Engineer: The target is alkylmercury lyase: MDIELLVVNDCPSQETAAALLRHVLDEAGLPGTPIRTVTVTSQRQAEGLGFTGSPTIRIDGRDPFAEPGRPAGLSCRLYPTASGLAGLPEPGPLRQALERAARTPHT

The starting nanobody, numbered sequentially along its chain, is: QLQLVESGGGLVQAGGSLRLSCTASGSALGMGWFRQGPGKEREFVAVIYSANGYPYYVDSVKGRFTISRDNAKNTLYLQMNSLKSEDTAVYYCAAATLERGEWENYWGKGTRVTVSS

Here is the predicted structure of the unmutated complex.
Amino acid sequence: MDIELLVVNDCPSQETAAALLRHVLDEAGLPGTPIRTVTVTSQRQAEGLGFTGSPTIRIDGRDPFAEPGRPAGLSCRLYPTASGLAGLPEPGPLRQALERAARTPHT
Amino acid sequence: QLQLVESGGGLVQAGGSLRLSCTASGSALGMGWFRQGPGKEREFVAVIYSANGYPYYVDSVKGRFTISRDNAKNTLYLQMNSLKSEDTAVYYCAAATLERGEWENYWGKGTRVTVSS
Repeated sequence: MDIELLVVNDCPSQETAAALLRHVLDEAGLPGTPIRTVTVTSQRQAEGLGFTGSPTIRIDGRDPFAEPGRPAGLSCRLYPTASGLAGLPEPGPLRQALERAARTPHT
Repeated sequence: QLQLVESGGGLVQAGGSLRLSCTASGSALGMGWFRQGPGKEREFVAVIYSANGYPYYVDSVKGRFTISRDNAKNTLYLQMNSLKSEDTAVYYCAAATLERGEWENYWGKGTRVTVSS
């Protein structure tokens, strides 16, 4: 399983996103899974990566919260949650995405 | 301090349409609509990002509701078509800002929508 955390420089959610990912990986029975952080620094890089805002979480190269047709860019990303518009996705849907990826070996 | 004022709620028959408005006192990174039905927790409806105007919806309203924004008027709209009794709720305008490295959420007081059968 390959976990990537894509962020812009000085993303205010970067540390909390990493903590959320670690917590959810532990709950899913995947402790010790490495999280690779990728810093996206230019519009050209964002377009090449299909990066639609900071933070983005990719599980085996796929964003489980992807919004098709969303333009690439260096902007902040908002996730709808039960408590409002947030800089992070809800833990439950994230855990479900990780559990699905763990059941589907890619090699 | 960002202030949000909703309007446009009312009583409408099932299958009808209603347009909600929310006027903001300033800029936000994104704005959206949430709703709270009788005896239920508040749930997400739709969001639109200020930077590019791209919308996102909860599955239950896709194809029926349209979120849009008039940046010149700092006004958010929700066009609600093909209304169902399940859409009965108080609809809240929400906004998110980034202040001193932290996300802040702002809420309006809500506008009531009642869909009668």

Analyst: All structures and changes in binding discussed here are computed predictions, with no measurement to confirm them.

Engineer: The first variant is Leu98→Val. The binder's Leu98 rests against the target's Pro12. What does shortening it do?

Analyst: Predicted binding stays about the same, so the starting design remains the current lead. Valine still reaches Pro12, which suggests that a smaller hydrophobic side chain is enough here.

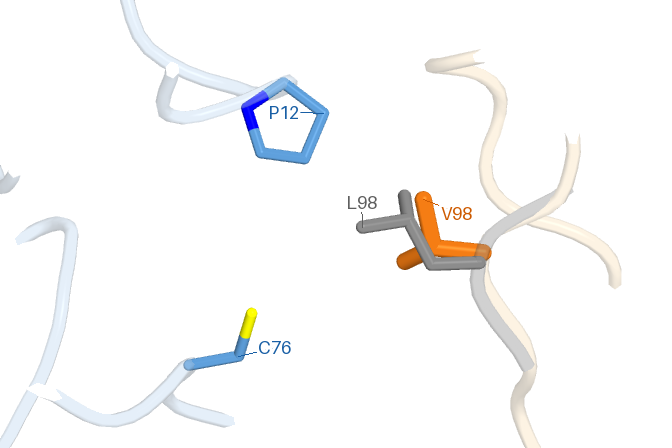
Leu98→Val beside target Pro12 and Cys76, with the old side chain in gray, the new one in orange and the target's residues in blue. Only one of the repeated predictions is pictured each time, with dashes for its possible hydrogen bonds; the text goes by what most predictions agree on, which may be fewer bonds.

Engineer: What about Gly32→Leu, where the glycine only grazes the target's Leu85?

Analyst: That variant is expected to be a weaker binder, and glycine stays. Its placement on the target is too uncertain to describe new contacts. Possibly there is too little room for leucine where there was no side chain.

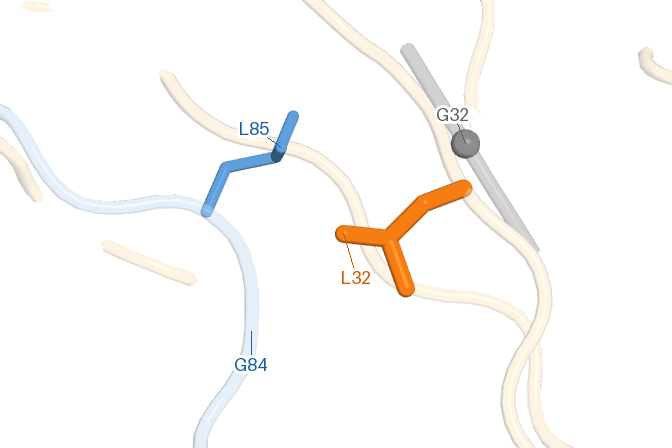
Gly32→Leu near target Gly84 and Leu85.

Engineer: The binder's Tyr54 hydrogen-bonds to the backbone of target Pro68 and lies against Gly69, Arg70 and Pro71 in the same loop. How does Tyr54→Asn fare?

Analyst: It is expected to bind about as well, and the current lead keeps tyrosine. Asparagine retains only the packing against Pro71, so the ring's other contacts seem to add little in this design.

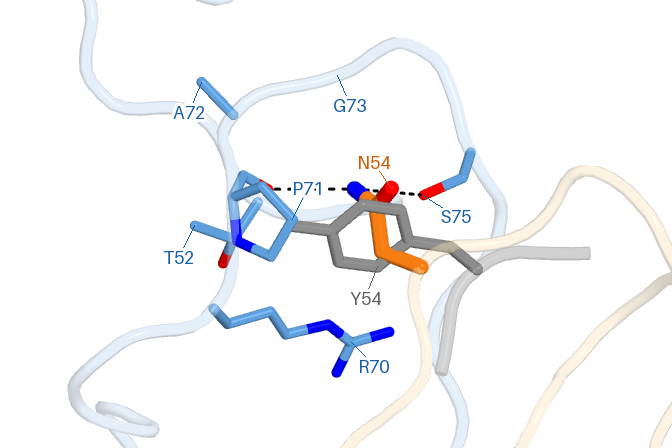
Tyr54→Asn, with the old binder laid onto the new pose, near target residues including Arg70, Pro71 and Ala72.

Engineer: Ala96 of the binder sits against the target's Leu78 and Leu85. What happens with Ala96→Val?

Analyst: No real change in binding is predicted, so alanine stays. Valine meets the same leucines, and its extra methyl groups apparently fit without adding much.

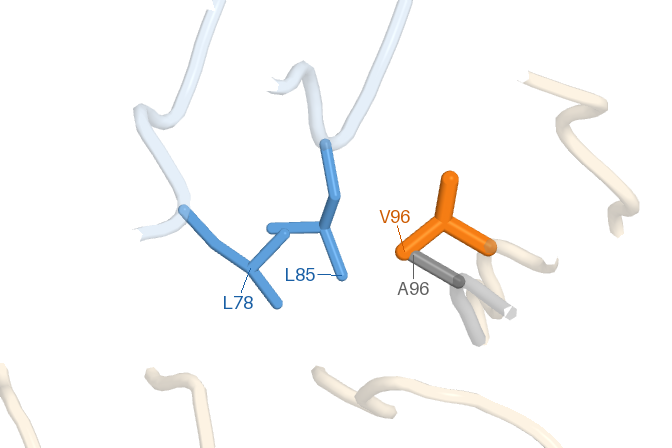
Ala96→Val beside target Leu78 and Leu85.

Engineer: And Asn105→Ile? The asparagine makes a hydrogen bond to the backbone of target Leu85.

Analyst: A weaker binder is expected, and the replacement is dropped. There is no reliable model of this complex, but isoleucine's side chain cannot form hydrogen bonds, so losing that link is a plausible cause.

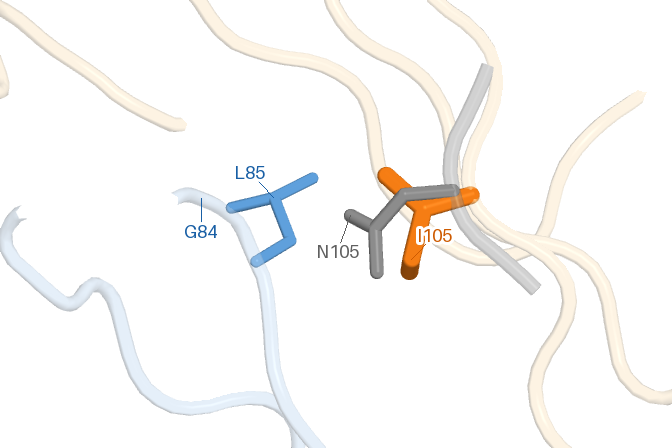
Asn105→Ile near target Gly84 and Leu85.

Engineer: The binder's Leu29 makes only glancing contact with target Leu78. What does Leu29→Tyr give?

Analyst: This variant is expected to be a stronger binder and becomes the current lead. Tyrosine packs against the target's Cys76 and Leu78 and hydrogen-bonds to the Cys76 backbone. Elsewhere, binder Asn105 gains packing against target Leu85, while binder Tyr49 loses its packing against target Arg77. The larger ring probably covers a hydrophobic surface that leucine hardly reaches.

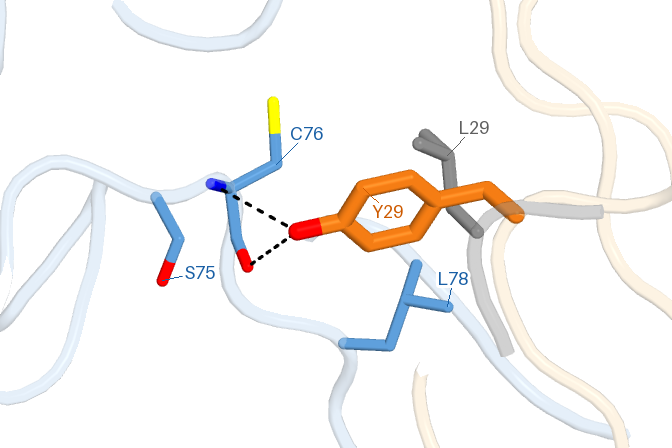
Leu29→Tyr beside target Ser75, Cys76 and Leu78.

Engineer: Next come Tyr56→Phe and Gly101→Glu together. Tyr56 leans on the target's Glu67, and Gly101 just brushes the target's Pro12.

Analyst: The pair leaves predicted binding much as it is, and neither is carried forward. Phenylalanine still lies against Glu67, and the new glutamate only brushes Pro12. The similar contacts may explain the similar result.

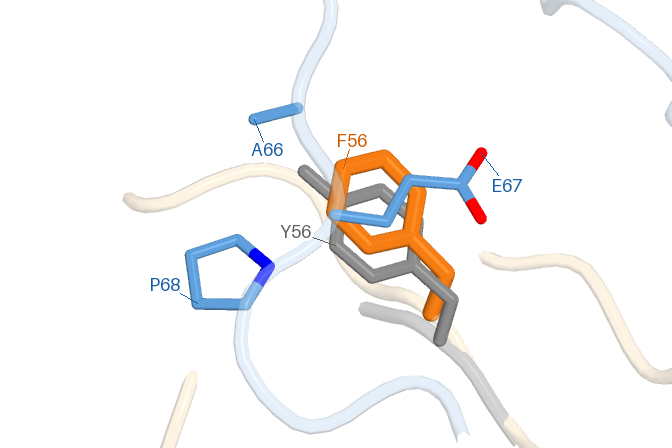
Tyr56→Phe near target Ala66, Glu67 and Pro68.

Engineer: What about Tyr49→Phe with Ala96→Tyr? The binder's Tyr49 hydrogen-bonds to target Arg70 and the backbone of target Leu78, and packs against both residues. Ala96 touches the target's Leu78 and Leu85.

Analyst: The result is expected to be a far weaker binder, so the current lead stands. No dependable bound arrangement emerges. Phenylalanine lacks the hydroxyl for those hydrogen bonds, and tyrosine at 96 may crowd a space that accepts valine. Either replacement, or both, could be responsible.

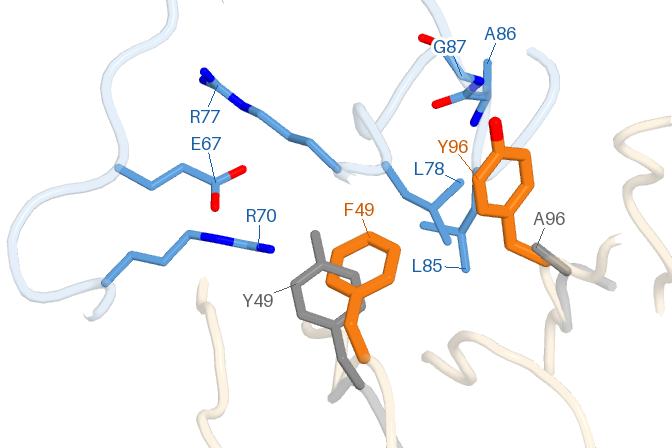
Tyr49→Phe and Ala96→Tyr, with the variant laid onto the earlier design's pose, near target residues including Arg70, Leu78 and Leu85.

Engineer: The binder's Gly30 lightly touches target Leu78 and Leu85. How does Gly30→Ala compare?

Analyst: It is expected to be a stronger binder, and Ala30 joins Tyr29 in the current lead. Alanine only skims Leu78, so the contacts do not explain the gain. One possibility is that alanine, being less flexible than glycine, steadies the loop carrying Tyr29.

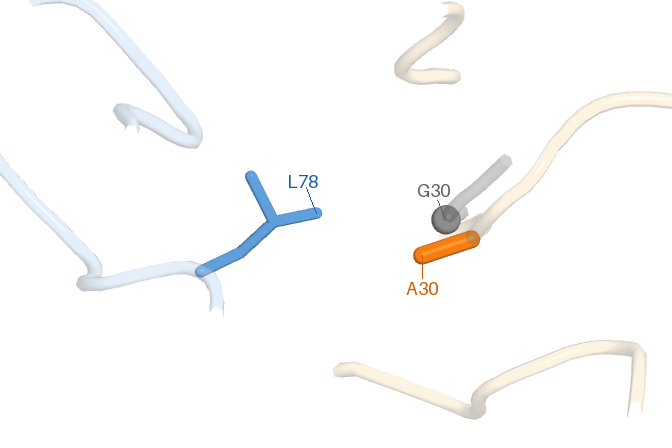
Gly30→Ala near target Leu78.

Engineer: Now Tyr29→Phe. The tyrosine lies against target Cys76 and Leu78, with a hydrogen bond to the Cys76 backbone.

Analyst: Binding is predicted to be roughly equal, and Tyr29 is retained. Phenylalanine keeps the packing against both residues without the hydrogen bond. That points to the aromatic ring as the likely source of tyrosine's advantage over leucine.

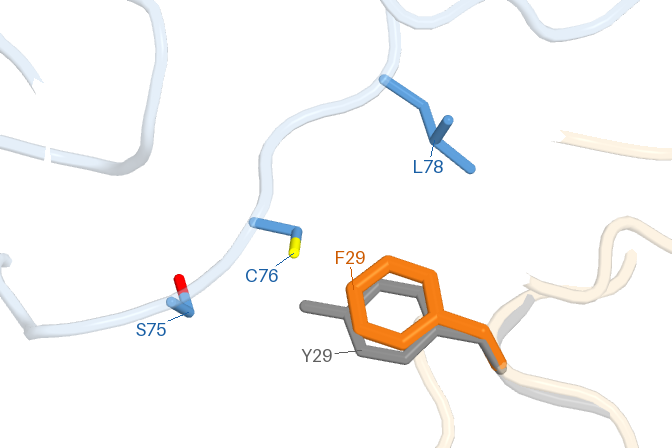
Tyr29→Phe beside target Ser75, Cys76 and Leu78.

Engineer: The binder's Asn52 is just within reach of target Pro71. What does Asn52→Asp do?

Analyst: An equally good binder is expected, more or less, so asparagine stays. Aspartate grazes the target's Arg70 and Pro71. A negative charge could pair with arginine, but this contact seems too marginal to help.

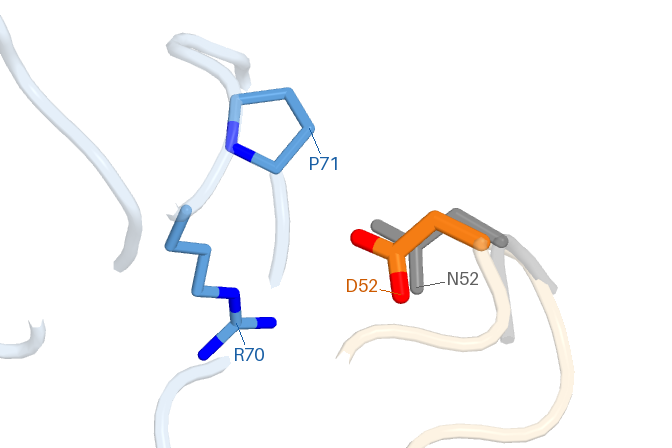
Asn52→Asp near target Arg70 and Pro71.

Engineer: And Tyr56→Phe on its own, at the position that rests on target Glu67?

Analyst: It makes little difference to predicted binding, and the current lead is unchanged. The ring still meets Glu67, so the hydroxyl appears dispensable here.

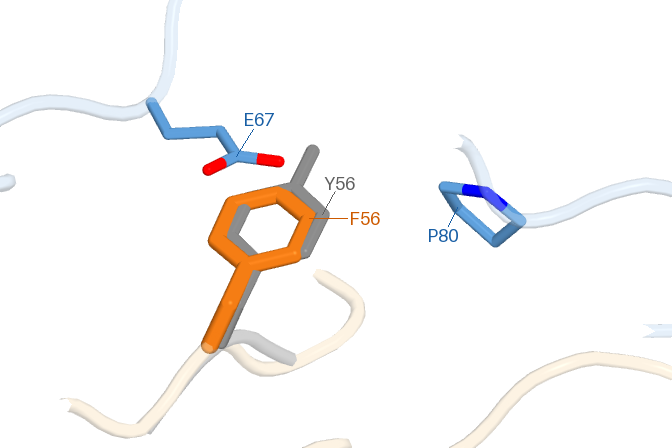
Tyr56→Phe with target Glu67 and Pro80.

Engineer: Another variant combines Tyr49→Trp and Leu98→Arg. Tyr49 has its hydrogen bonds and packing with target Arg70 and Leu78, while Leu98 sits against target Pro12.

Analyst: This one is expected to be a much weaker binder, and neither replacement is kept. Tryptophan still packs against Arg70 but loses the hydrogen bonds and the Leu78 contact. The new arginine only brushes the target's Pro12 and Cys76. Both variants that remove Tyr49 fall sharply, which suggests that it matters, but each carries another replacement that could share the blame.

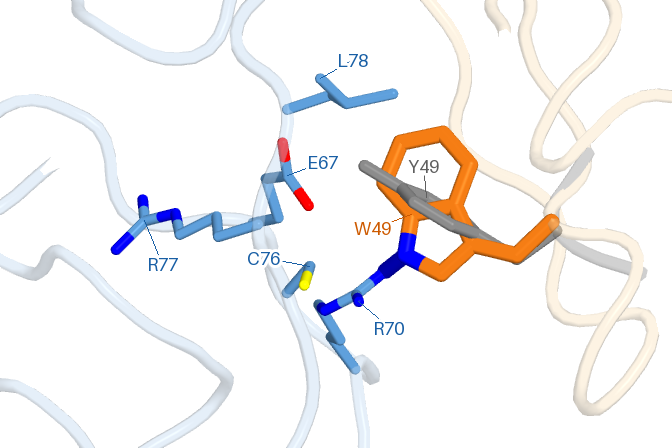
Tyr49→Trp among target residues including Arg70, Arg77 and Leu78.

Engineer: In the current lead, Trp103 lies against the target's Cys76 and Leu78. What follows from Trp103→Thr?

Analyst: The expectation is a weaker binder, so tryptophan stays. Threonine makes only faint contact with target Leu78, Leu85 and Gly87. Binder Leu98 shifts from target Pro12 to Cys76, binder Asn105 loses its packing against Leu85, and binder Tyr54 gains a hydrogen bond to the backbone of target Gly69. A small polar side chain probably cannot cover the hydrophobic patch as the broad indole ring does.

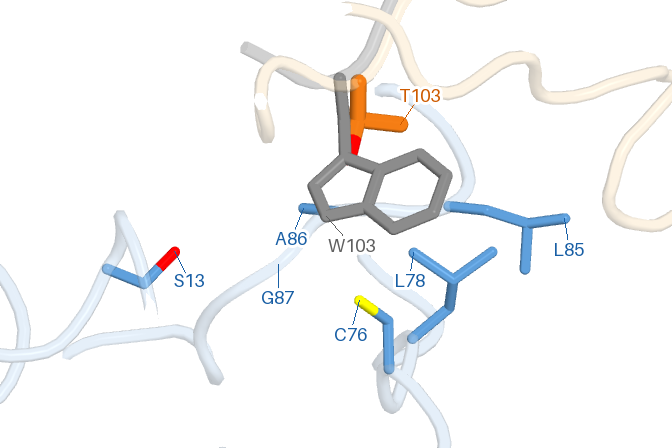
Trp103→Thr near target residues including Cys76, Leu78, Leu85 and Gly87.

Engineer: What about Pro55→Thr with Glu104→Val? Neither original residue has a steady contact with the target.

Analyst: Together they are expected to make a stronger binder, and both enter the current lead. The new residues make no steady target contact either. Binder Tyr54, however, gains a hydrogen bond to target Glu67 and stops packing against target Gly69. The benefit may be indirect, through the shape of the binder's loops, and it cannot be assigned to either replacement alone.

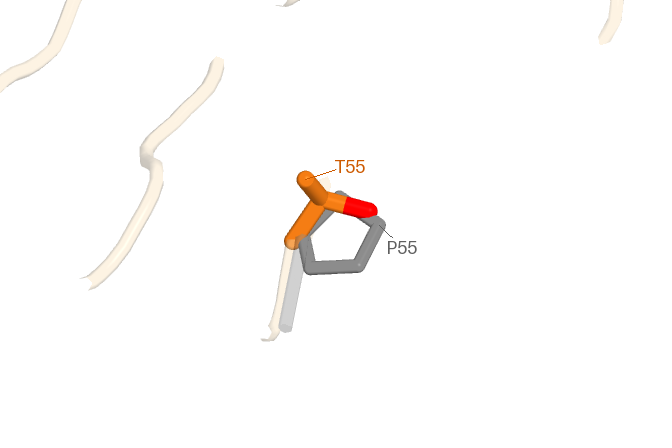
Pro55→Thr, with no target residue close enough to be drawn.

Engineer: The binder's Tyr54 now hydrogen-bonds to target Glu67 and rests against target Arg70 and Pro71. How does Tyr54→Val turn out?

Analyst: It is expected to be a weaker binder, and tyrosine is kept. Valine holds only the Pro71 contact. So does asparagine in the earlier variant, at no apparent cost, so loss of the ring alone is an incomplete explanation. Tyr54 may matter more now that it bonds to Glu67, or this site may accept polar asparagine more readily than branched, nonpolar valine.

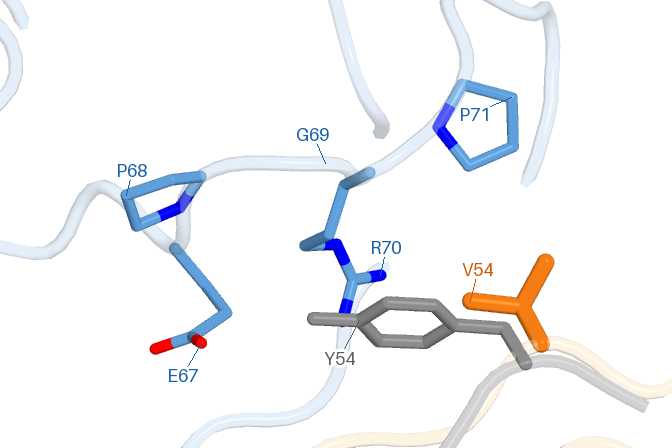
Tyr54→Val beside the target stretch from Glu67 to Pro71.

Engineer: Which design comes out best overall?

Analyst: The one carrying Leu29→Tyr, Gly30→Ala, Pro55→Thr and Glu104→Val. It is expected to be a far stronger binder than the start, and its interface is predicted with confidence. Its sequence is: QLQLVESGGGLVQAGGSLRLSCTASGSAYAMGWFRQGPGKEREFVAVIYSANGYTYYVDSVKGRFTISRDNAKNTLYLQMNSLKSEDTAVYYCAAATLERGEWVNYWGKGTRVTVSS

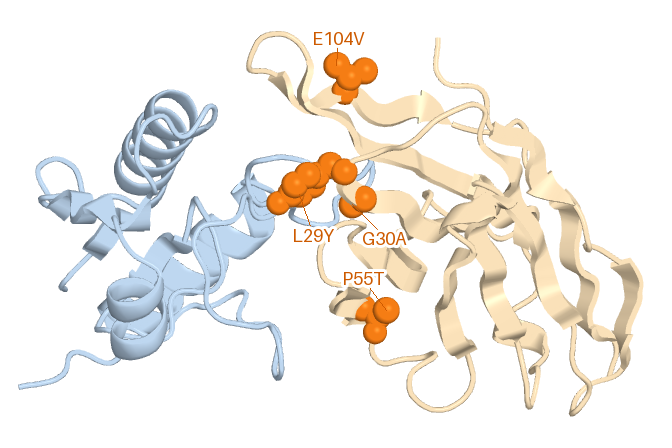
The whole final complex, with the target in pale blue, the binder in pale orange and the side chains that differ from the start as orange spheres.

Engineer: So what does this target want from a binder?

Analyst: The predictions favor hydrophobic cover over the target's loop residues Cys76, Leu78 and Leu85, supported by hydrogen bonds to the loop backbone. On the binder, that means an aromatic ring at 29, tryptophan at 103 and asparagine at 105. It probably also means tyrosine at 49, bridging target Arg70 and Leu78. Binder Phe34, Phe44, Val47 and Trp107 add packing around target Pro80, Gly84 and Leu85, though no variant tests them.

Alanine at binder position 30 and the Thr55 and Val104 pair are favored despite little direct contact, and with those in place tyrosine is preferred to valine at 54. There is some freedom for aspartate at 52, phenylalanine at 56, and valine at 96 or 98. The predictions argue against a bulky leucine at 32, a small threonine at 103 and a nonpolar isoleucine at 105, and most strongly against replacing Tyr49 while also putting tyrosine at 96 or arginine at 98.